The target is a dinitrogenase iron-molybdenum cofactor biosynthesis domain-containing protein.

Target sequence: MKIAVASEKNDIKAEIYPTAGRAPYYLIFEDKKLIKSIKNPFAIGGGGAGYGVIQMLSNENVDLVISGNFGPNMITVLKEKEMKYTIIDYTAKSRSRSKAIA

Starting nanobody, numbered sequentially along the chain: QVKLEESGGGLVQAGRSLRLSCAASEHFSSLSFIGWFRQAPGKERESVAVIFIRTGSISYADSVKGRFTISRDNAKKTLYLQMNSLKPEDTAVYYCAAQSPSSLTEISWGQGTQVTVSS

Structure prediction before any mutation:
Amino acid sequence: MKIAVASEKNDIKAEIYPTAGRAPYYLIFEDKKLIKSIKNPFAIGGGGAGYGVIQMLSNENVDLVISGNFGPNMITVLKEKEMKYTIIDYTAKSRSRSKAIA
Amino acid sequence: QVKLEESGGGLVQAGRSLRLSCAASEHFSSLSFIGWFRQAPGKERESVAVIFIRTGSISYADSVKGRFTISRDNAKKTLYLQMNSLKPEDTAVYYCAAQSPSSLTEISWGQGTQVTVSS
């Protein structure tokens, strides 16, 4: 199972990012190990980022997305793609939450 | 790092069409995504149209759906953006961008091509 964590930095110690569509990075875990880090090309700019992020994560075979929040349009697309999601308090450190989930 | 070179920008009247090209230094099969982004004066850069290589999925910005079409020629290593029904708000520098699976923490950018749409 591949888990993507919305992250402020390319660092497992970084905070979970509060808005999934705009996270600067996604940290991808499998079997409790960080296997990749992805710079989000949709982090900056106008609307529509949520759809692009889900397409990006689907391209990487992600099963579960973790973030501080998901917009309603993004939740609709997550359900269409059968991609699971979990909302984590964005003040929790991504390292702690990533290890707990992995 | 993949190298990217845009061309085809210019001045065009509203309602008309323009086609942008992006020449890539690598075969598209070696990329995670390739796509078009734009930056209008005083605004942040935004995605316009992106192809995700593994899935073949395409993401369009809401503001361009039905008017713009992304396509590619794998043999020529060239990405295209067909821009129909252009509006003044489409005025921006258009960038080609790509990401490689071996370097997912970086995005390679072209130098950009100016598109100006007059009313």

None of these binders has been made or tested, so every structure and binding effect described here is a prediction.

What happens when F33, in the binder's CDR1, becomes glutamate?

Prediction: F33E is expected to hurt badly, leaving no reliable binding pose. The original ring rests against target P41. A carboxylate is a poor partner for proline's nonpolar ring, so the cost may come from placing a charge there.

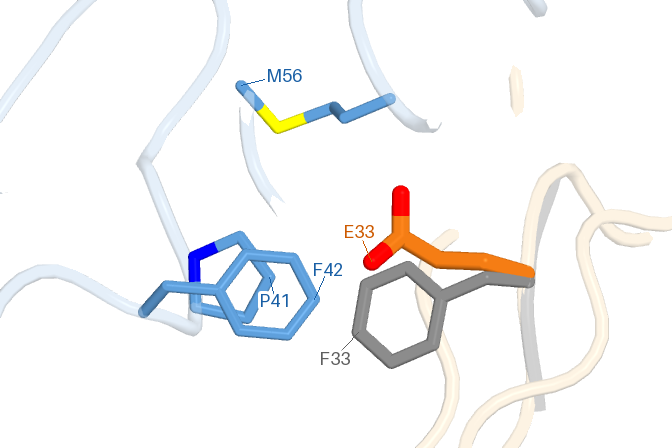
F33E overlaid on the earlier pose near target P41, F42 and M56, with the old side chain gray, the new one orange and target residues blue. Throughout, dashed lines are the polar contacts of just the one model drawn; the description keeps to bonds found in a majority of the models.

How does the binder fare with glycine in place of T55 in CDR2?

Prediction: T55G is expected to hurt. The threonine lies against target N59 and hydrogen-bonds to it through its backbone, whereas glycine only grazes it. Binder S32 and F52 also each lose a contact with N59, and binder R54 loses its bond to the backbone of target S58. Flexible glycine probably loosens the whole cluster.

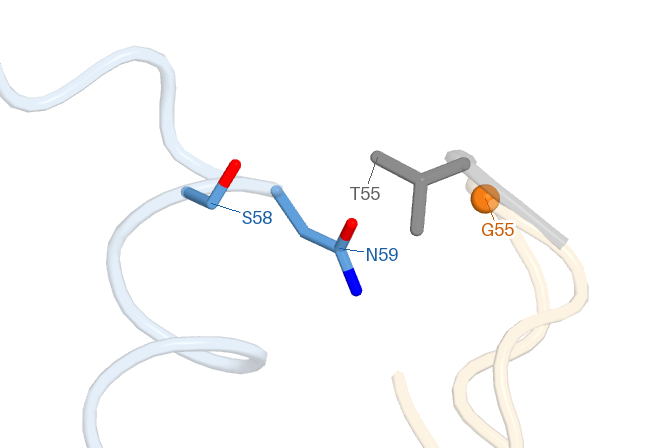
T55G beside target S58 and N59.

What about I53A in CDR2 together with I107L in CDR3?

Prediction: The pair is expected to hurt severely, and the complex can no longer be placed with confidence. Binder I53 only brushes target N59, while binder I107 sits against target K39 and P41. Leucine's different branching may spoil that fit, or alanine may give CDR2 less support.

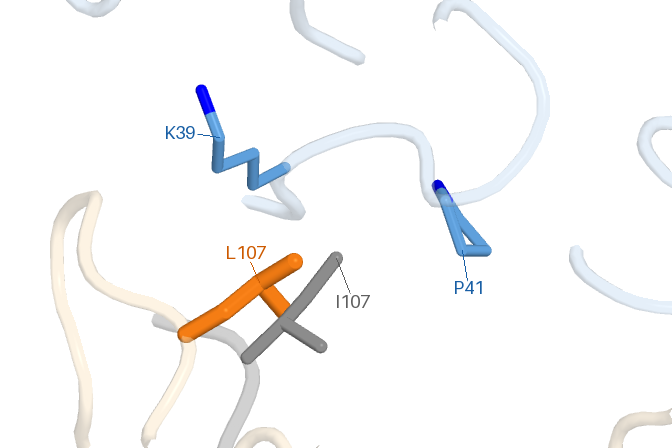
I107L with target K39 and P41.

Suppose the binder takes S32N in CDR1 and Q99D in CDR3?

Prediction: These edits are expected to hurt greatly, with no dependable pose. In the current lead, S32 hydrogen-bonds to target N59 and E60, and Q99 to the backbone of target K39. Both replacements are polar, but asparagine is bulkier than serine and aspartate shorter than glutamine, so either could misplace a bonding group.

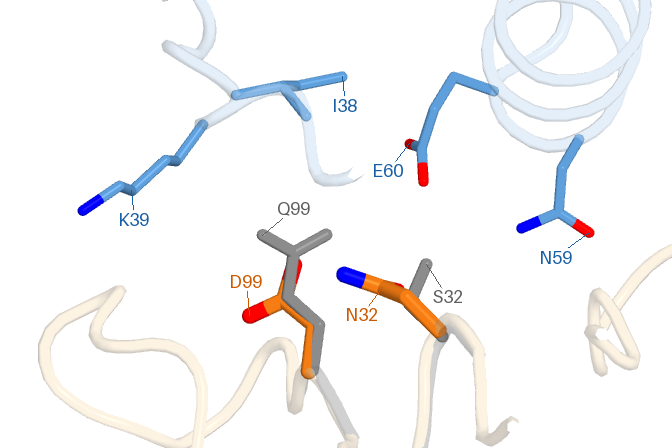
S32N and Q99D overlaid on the earlier pose near target I38, K39, N59 and E60.

What does glycine alone do at binder position 32?

Prediction: S32G is expected to hurt. The hydrogen bonds to target N59 and E60 give way to a faint touch on N59, and binder L104 loses contact with target I38. Serine's hydroxyl appears to help anchor CDR1 to this polar patch.

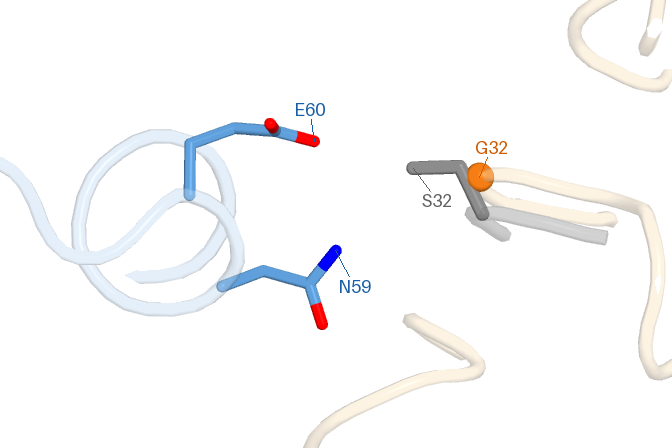
S32G beside target N59 and E60.

How does F52R in CDR2 work out alongside I107L?

Prediction: The combination is expected to hurt heavily, and no convincing pose emerges. Binder F52 nestles among target F42, Q55, M56 and N59, where charged arginine would plausibly be a poor substitute for an aromatic ring. I107L also alters the side chain facing target K39 and P41, so the blame cannot be divided.

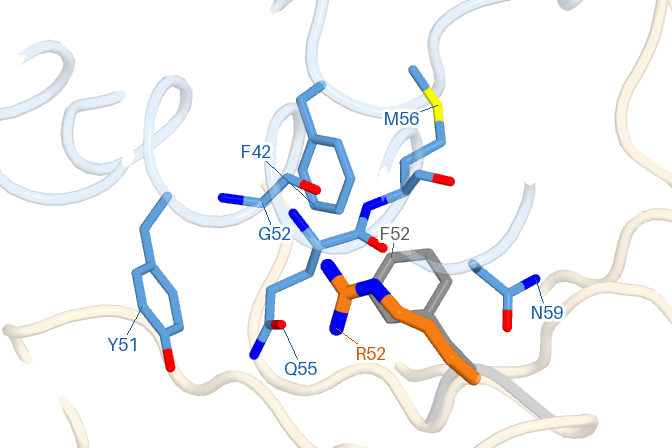
F52R overlaid on the earlier pose near target F42, Q55, M56 and N59.

And if F52R is paired with T105N in CDR3?

Prediction: This candidate is also expected to hurt badly and lacks a trustworthy pose. Besides removing the ring at 52, it replaces a threonine that leans on target S37. Two poor results sharing F52R cast suspicion on the arginine, although it is never tried alone.

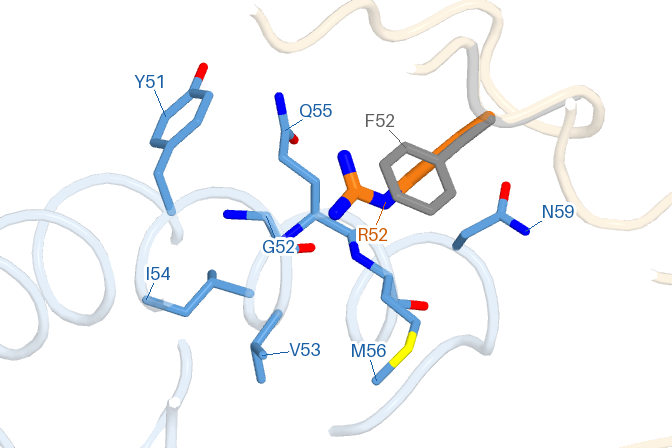
F52R overlaid on the earlier pose near target Y51, Q55, M56 and N59.

What follows from two CDR2 edits, I53K and S57G?

Prediction: Together they are expected to make little difference, and the current lead stays. Binder position 53 skims target N59 before and after, while position 57 goes from grazing target Q55 and K81 to grazing Q55 alone. Both seem peripheral enough to tolerate change, even though binder S32 loses its backbone bond to N59 and binder L104 its contact with target K36.

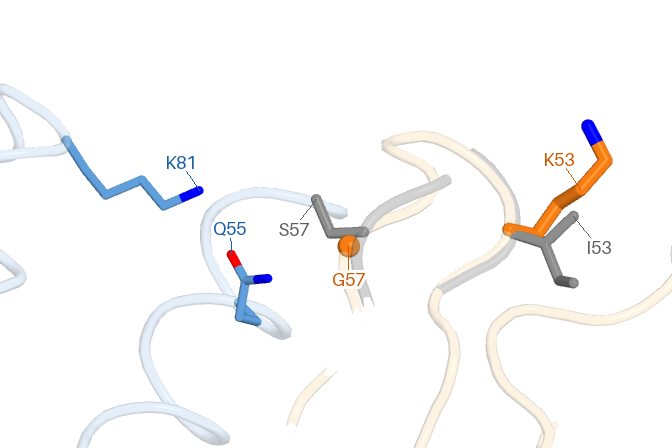
S57G and I53K, shown with target Q55 and K81.

What does aspartate do in place of the binder's T105?

Prediction: T105D is expected to help, and this candidate becomes the current lead. Where threonine simply rests on target S37, aspartate forms a backbone-to-backbone hydrogen bond with it, and neighboring binder L104 gains contact with target E60. Since the new bond uses the main chain, the benefit probably comes from how CDR3 settles against the target strand.

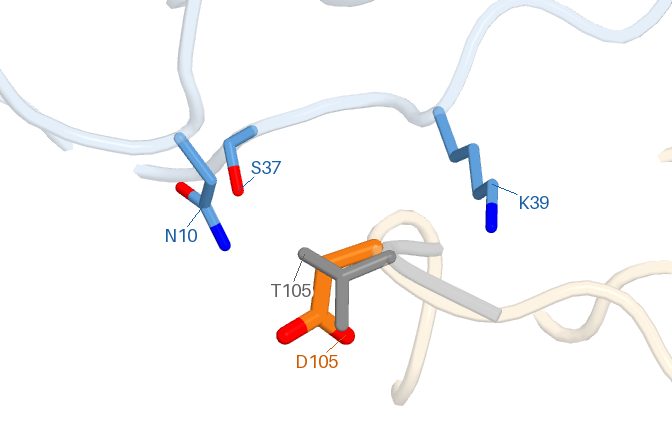
T105D near target N10, S37 and K39.

How do R54Y in CDR2 and D105P in CDR3 affect the binder?

Prediction: They are expected to hurt severely, leaving the pose uncertain. Binder R54 hydrogen-bonds to the backbones of target S58 and N59 and to target N61, a network tyrosine is unlikely to reproduce. Proline has no backbone NH and restricts the chain's shape, which could disrupt the pairing of position 105 with target S37. Either edit might be responsible.

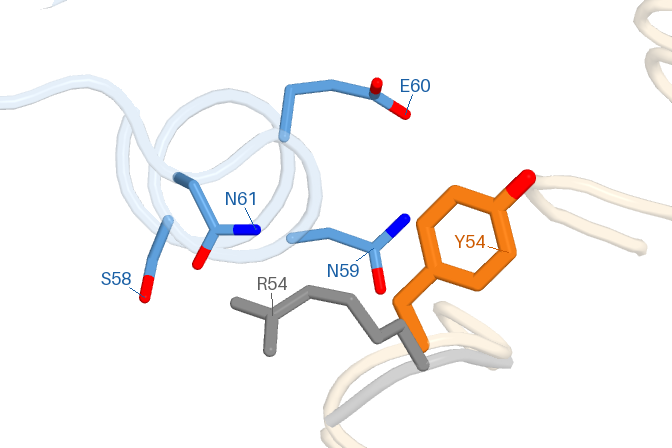
R54Y overlaid on the earlier pose near target S58, N59, E60 and N61.

What if the binder combines F33S with S57G?

Prediction: This pair is expected to help, and both edits enter the current lead. Position 33 gives up its contact with target P41, position 57 still just brushes target Q55, and binder D105 now also rests against target S37. Neither edit can be credited alone, and the contacts do not clearly explain the gain. The ring at 33 is evidently dispensable here, suggesting that glutamate's earlier trouble lay in what it introduced.

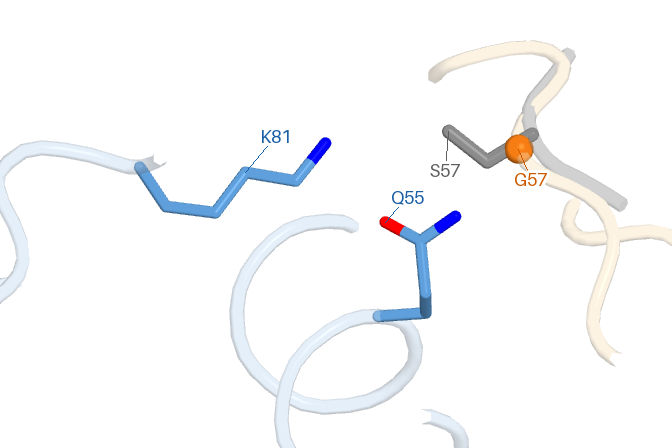
S57G with target Q55 and K81.

What comes of G56D in the binder's CDR2?

Prediction: G56D is expected to leave binding about the same and is not kept. Neither residue makes lasting contact with the target, so the added charge probably sits in solvent.

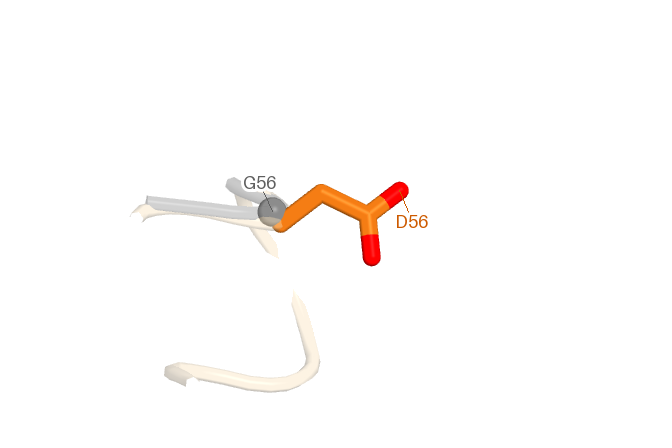
G56D, with no target residue close enough to be drawn.

How about S100L and S103R, both in CDR3?

Prediction: The two are expected to help, and both join the current lead. Neither position touches the target consistently, before or after, so contacts do not account for the result. An effect on loop shape or overall charge is possible, but the individual contributions are unknown.

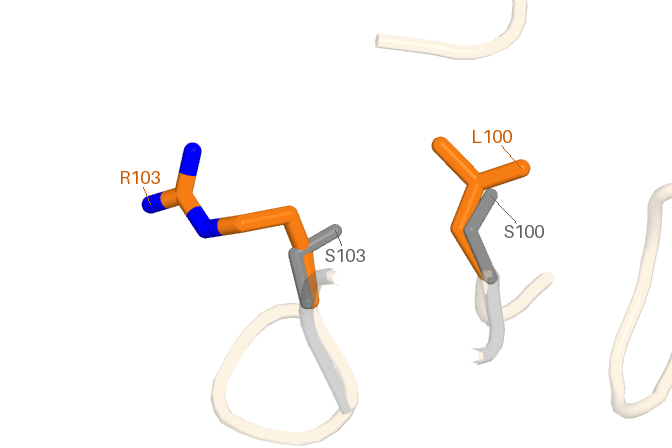
S100L and S103R, with no target residue near enough to be drawn.

What happens when the binder carries S32G and Q99L together?

Prediction: A large loss results, with the pair expected to hurt binding considerably. G32 keeps a backbone bond to target N59 but lacks serine's side-chain bonds to N59 and E60. L99 trades the bond to the backbone of target K39 for a glancing touch on target P41. Weakening two separate polar anchors may compound the damage.

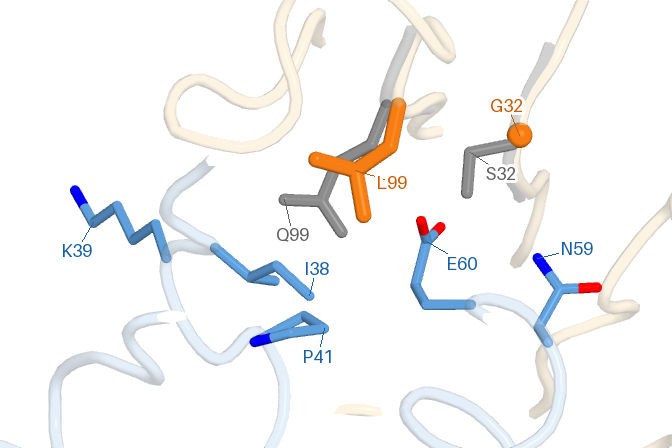
S32G and Q99L near target I38, K39, P41, N59 and E60.

And with aspartate at binder position 32?

Prediction: S32D is expected to hurt greatly, with no credible pose. It puts a negative charge where serine bonds to target N59 and E60. Repulsion from E60 is a likely cause, perhaps worsened by the extra bulk.

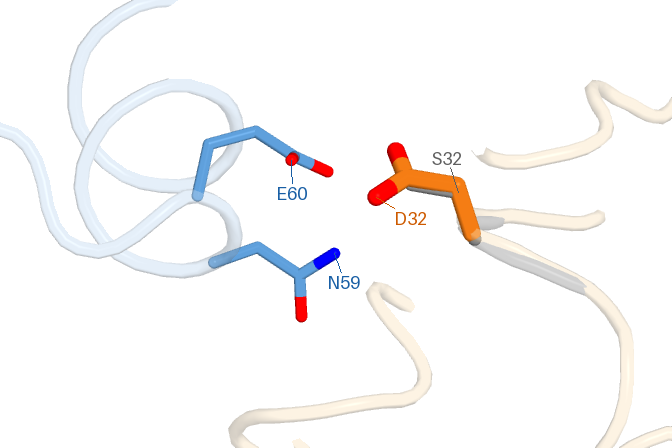
S32D overlaid on the earlier pose beside target N59 and E60.

What does Q99L do by itself?

Prediction: On its own, Q99L is expected to hurt. Leucine's side chain cannot hydrogen-bond to the backbone of target K39 and finds no stable contact instead. Binder D105 also stops resting against target S37, and binder I107 against K39, suggesting that glutamine helps hold CDR3 along the strand.

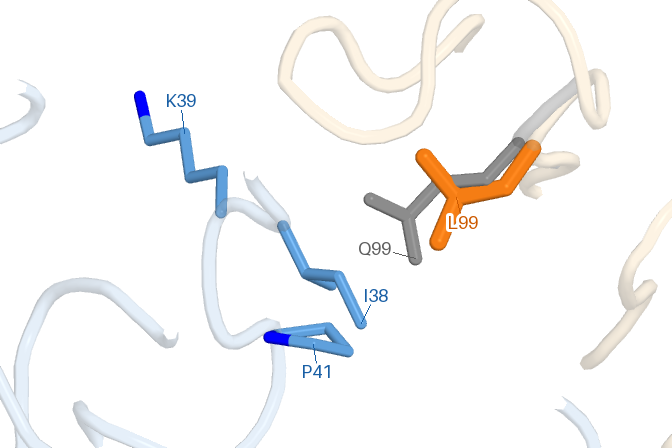
Q99L near target I38, K39 and P41.

How does the binder respond to S32Q with G57E?

Prediction: These edits are expected to hurt badly, and no reliable pose is found. Glutamine may be too long for serine's place beside target N59 and E60, consistent with the other larger residues tried there. Glutamate also adds bulk and charge at a position that grazes target Q55, so it may share the blame.

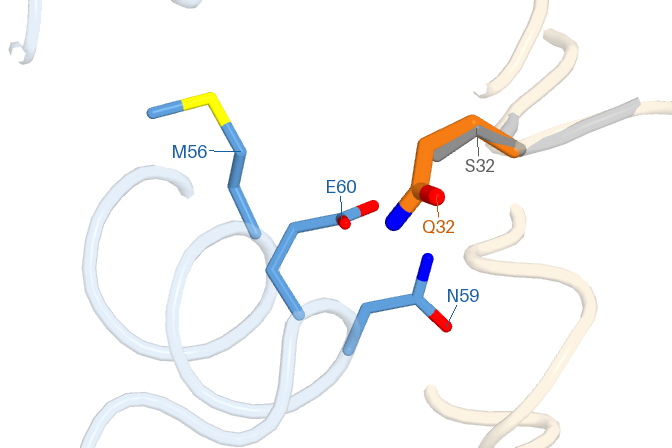
S32Q overlaid on the earlier pose near target M56, N59 and E60.

What about V50D in CDR2 with D105E in CDR3?

Prediction: The pair is expected to hurt severely, leaving no well-defined pose. Binder V50 lies against target F42, where aspartate would press a charge onto a hydrophobic ring. D105E keeps its charge but lengthens the residue paired with target S37. V50D looks the harsher change chemically, though this candidate cannot separate them.

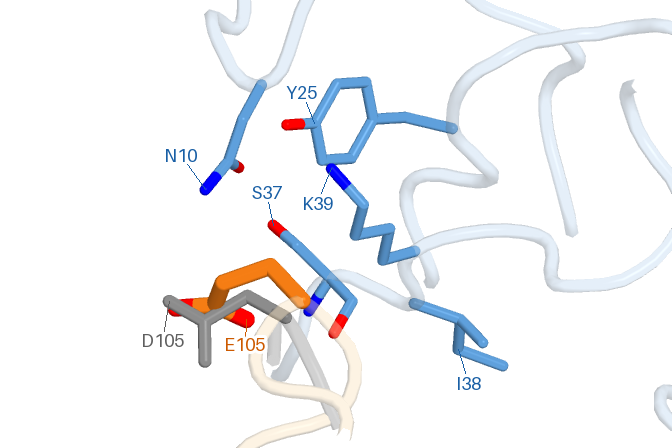
D105E overlaid on the earlier pose near target N10, Y25, S37, I38 and K39.

The best design overall carries F33S, S57G, S100L, S103R and T105D. It is predicted to bind far better than the starting nanobody, with a confidently modelled interface.

Final sequence: QVKLEESGGGLVQAGRSLRLSCAASEHFSSLSSIGWFRQAPGKERESVAVIFIRTGGISYADSVKGRFTISRDNAKKTLYLQMNSLKPEDTAVYYCAAQLPSRLDEISWGQGTQVTVSS

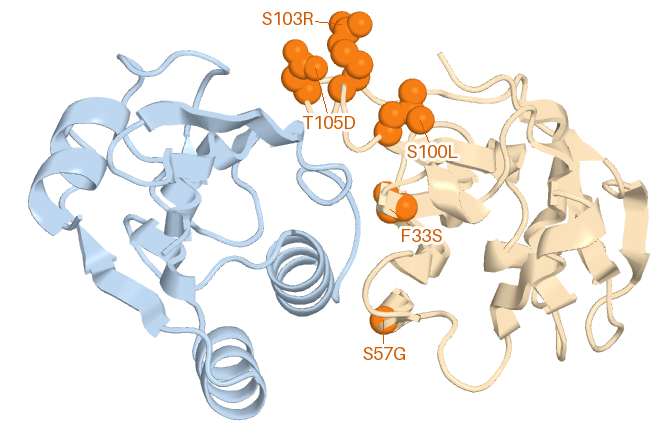
The final complex, with the target pale blue, the binder pale orange and side chains that differ from the start as orange spheres.

Against this target, the predictions favor a hydrophobic center with well-placed hydrogen bonds on either side. In the center, binder F52 and V50 cover target F42, with F52 also reaching M56, while binder F37 and I107 meet target P41. Keeping these binder side chains nonpolar looks safest, though the evidence at 50, 52 and 107 comes from paired edits and F37 is never varied.

Around target N59 and E60, the predictions favor small, hydroxyl-bearing S32 and T55 on the binder, together with the long hydrogen-bond donor R54. Along target S37 to K39, they favor the binder's Q99 amide and backbone pairing through L104 and D105, with aspartate preferred to threonine at 105. Binder positions 33, 53, 56, 57, 100 and 103 allow some change.

The predictions argue against glycine at binder 32 or 55, larger or acidic residues at 32, glutamate at 33 and leucine at 99. More tentatively, they discourage charges facing target F42 and proline at binder 105.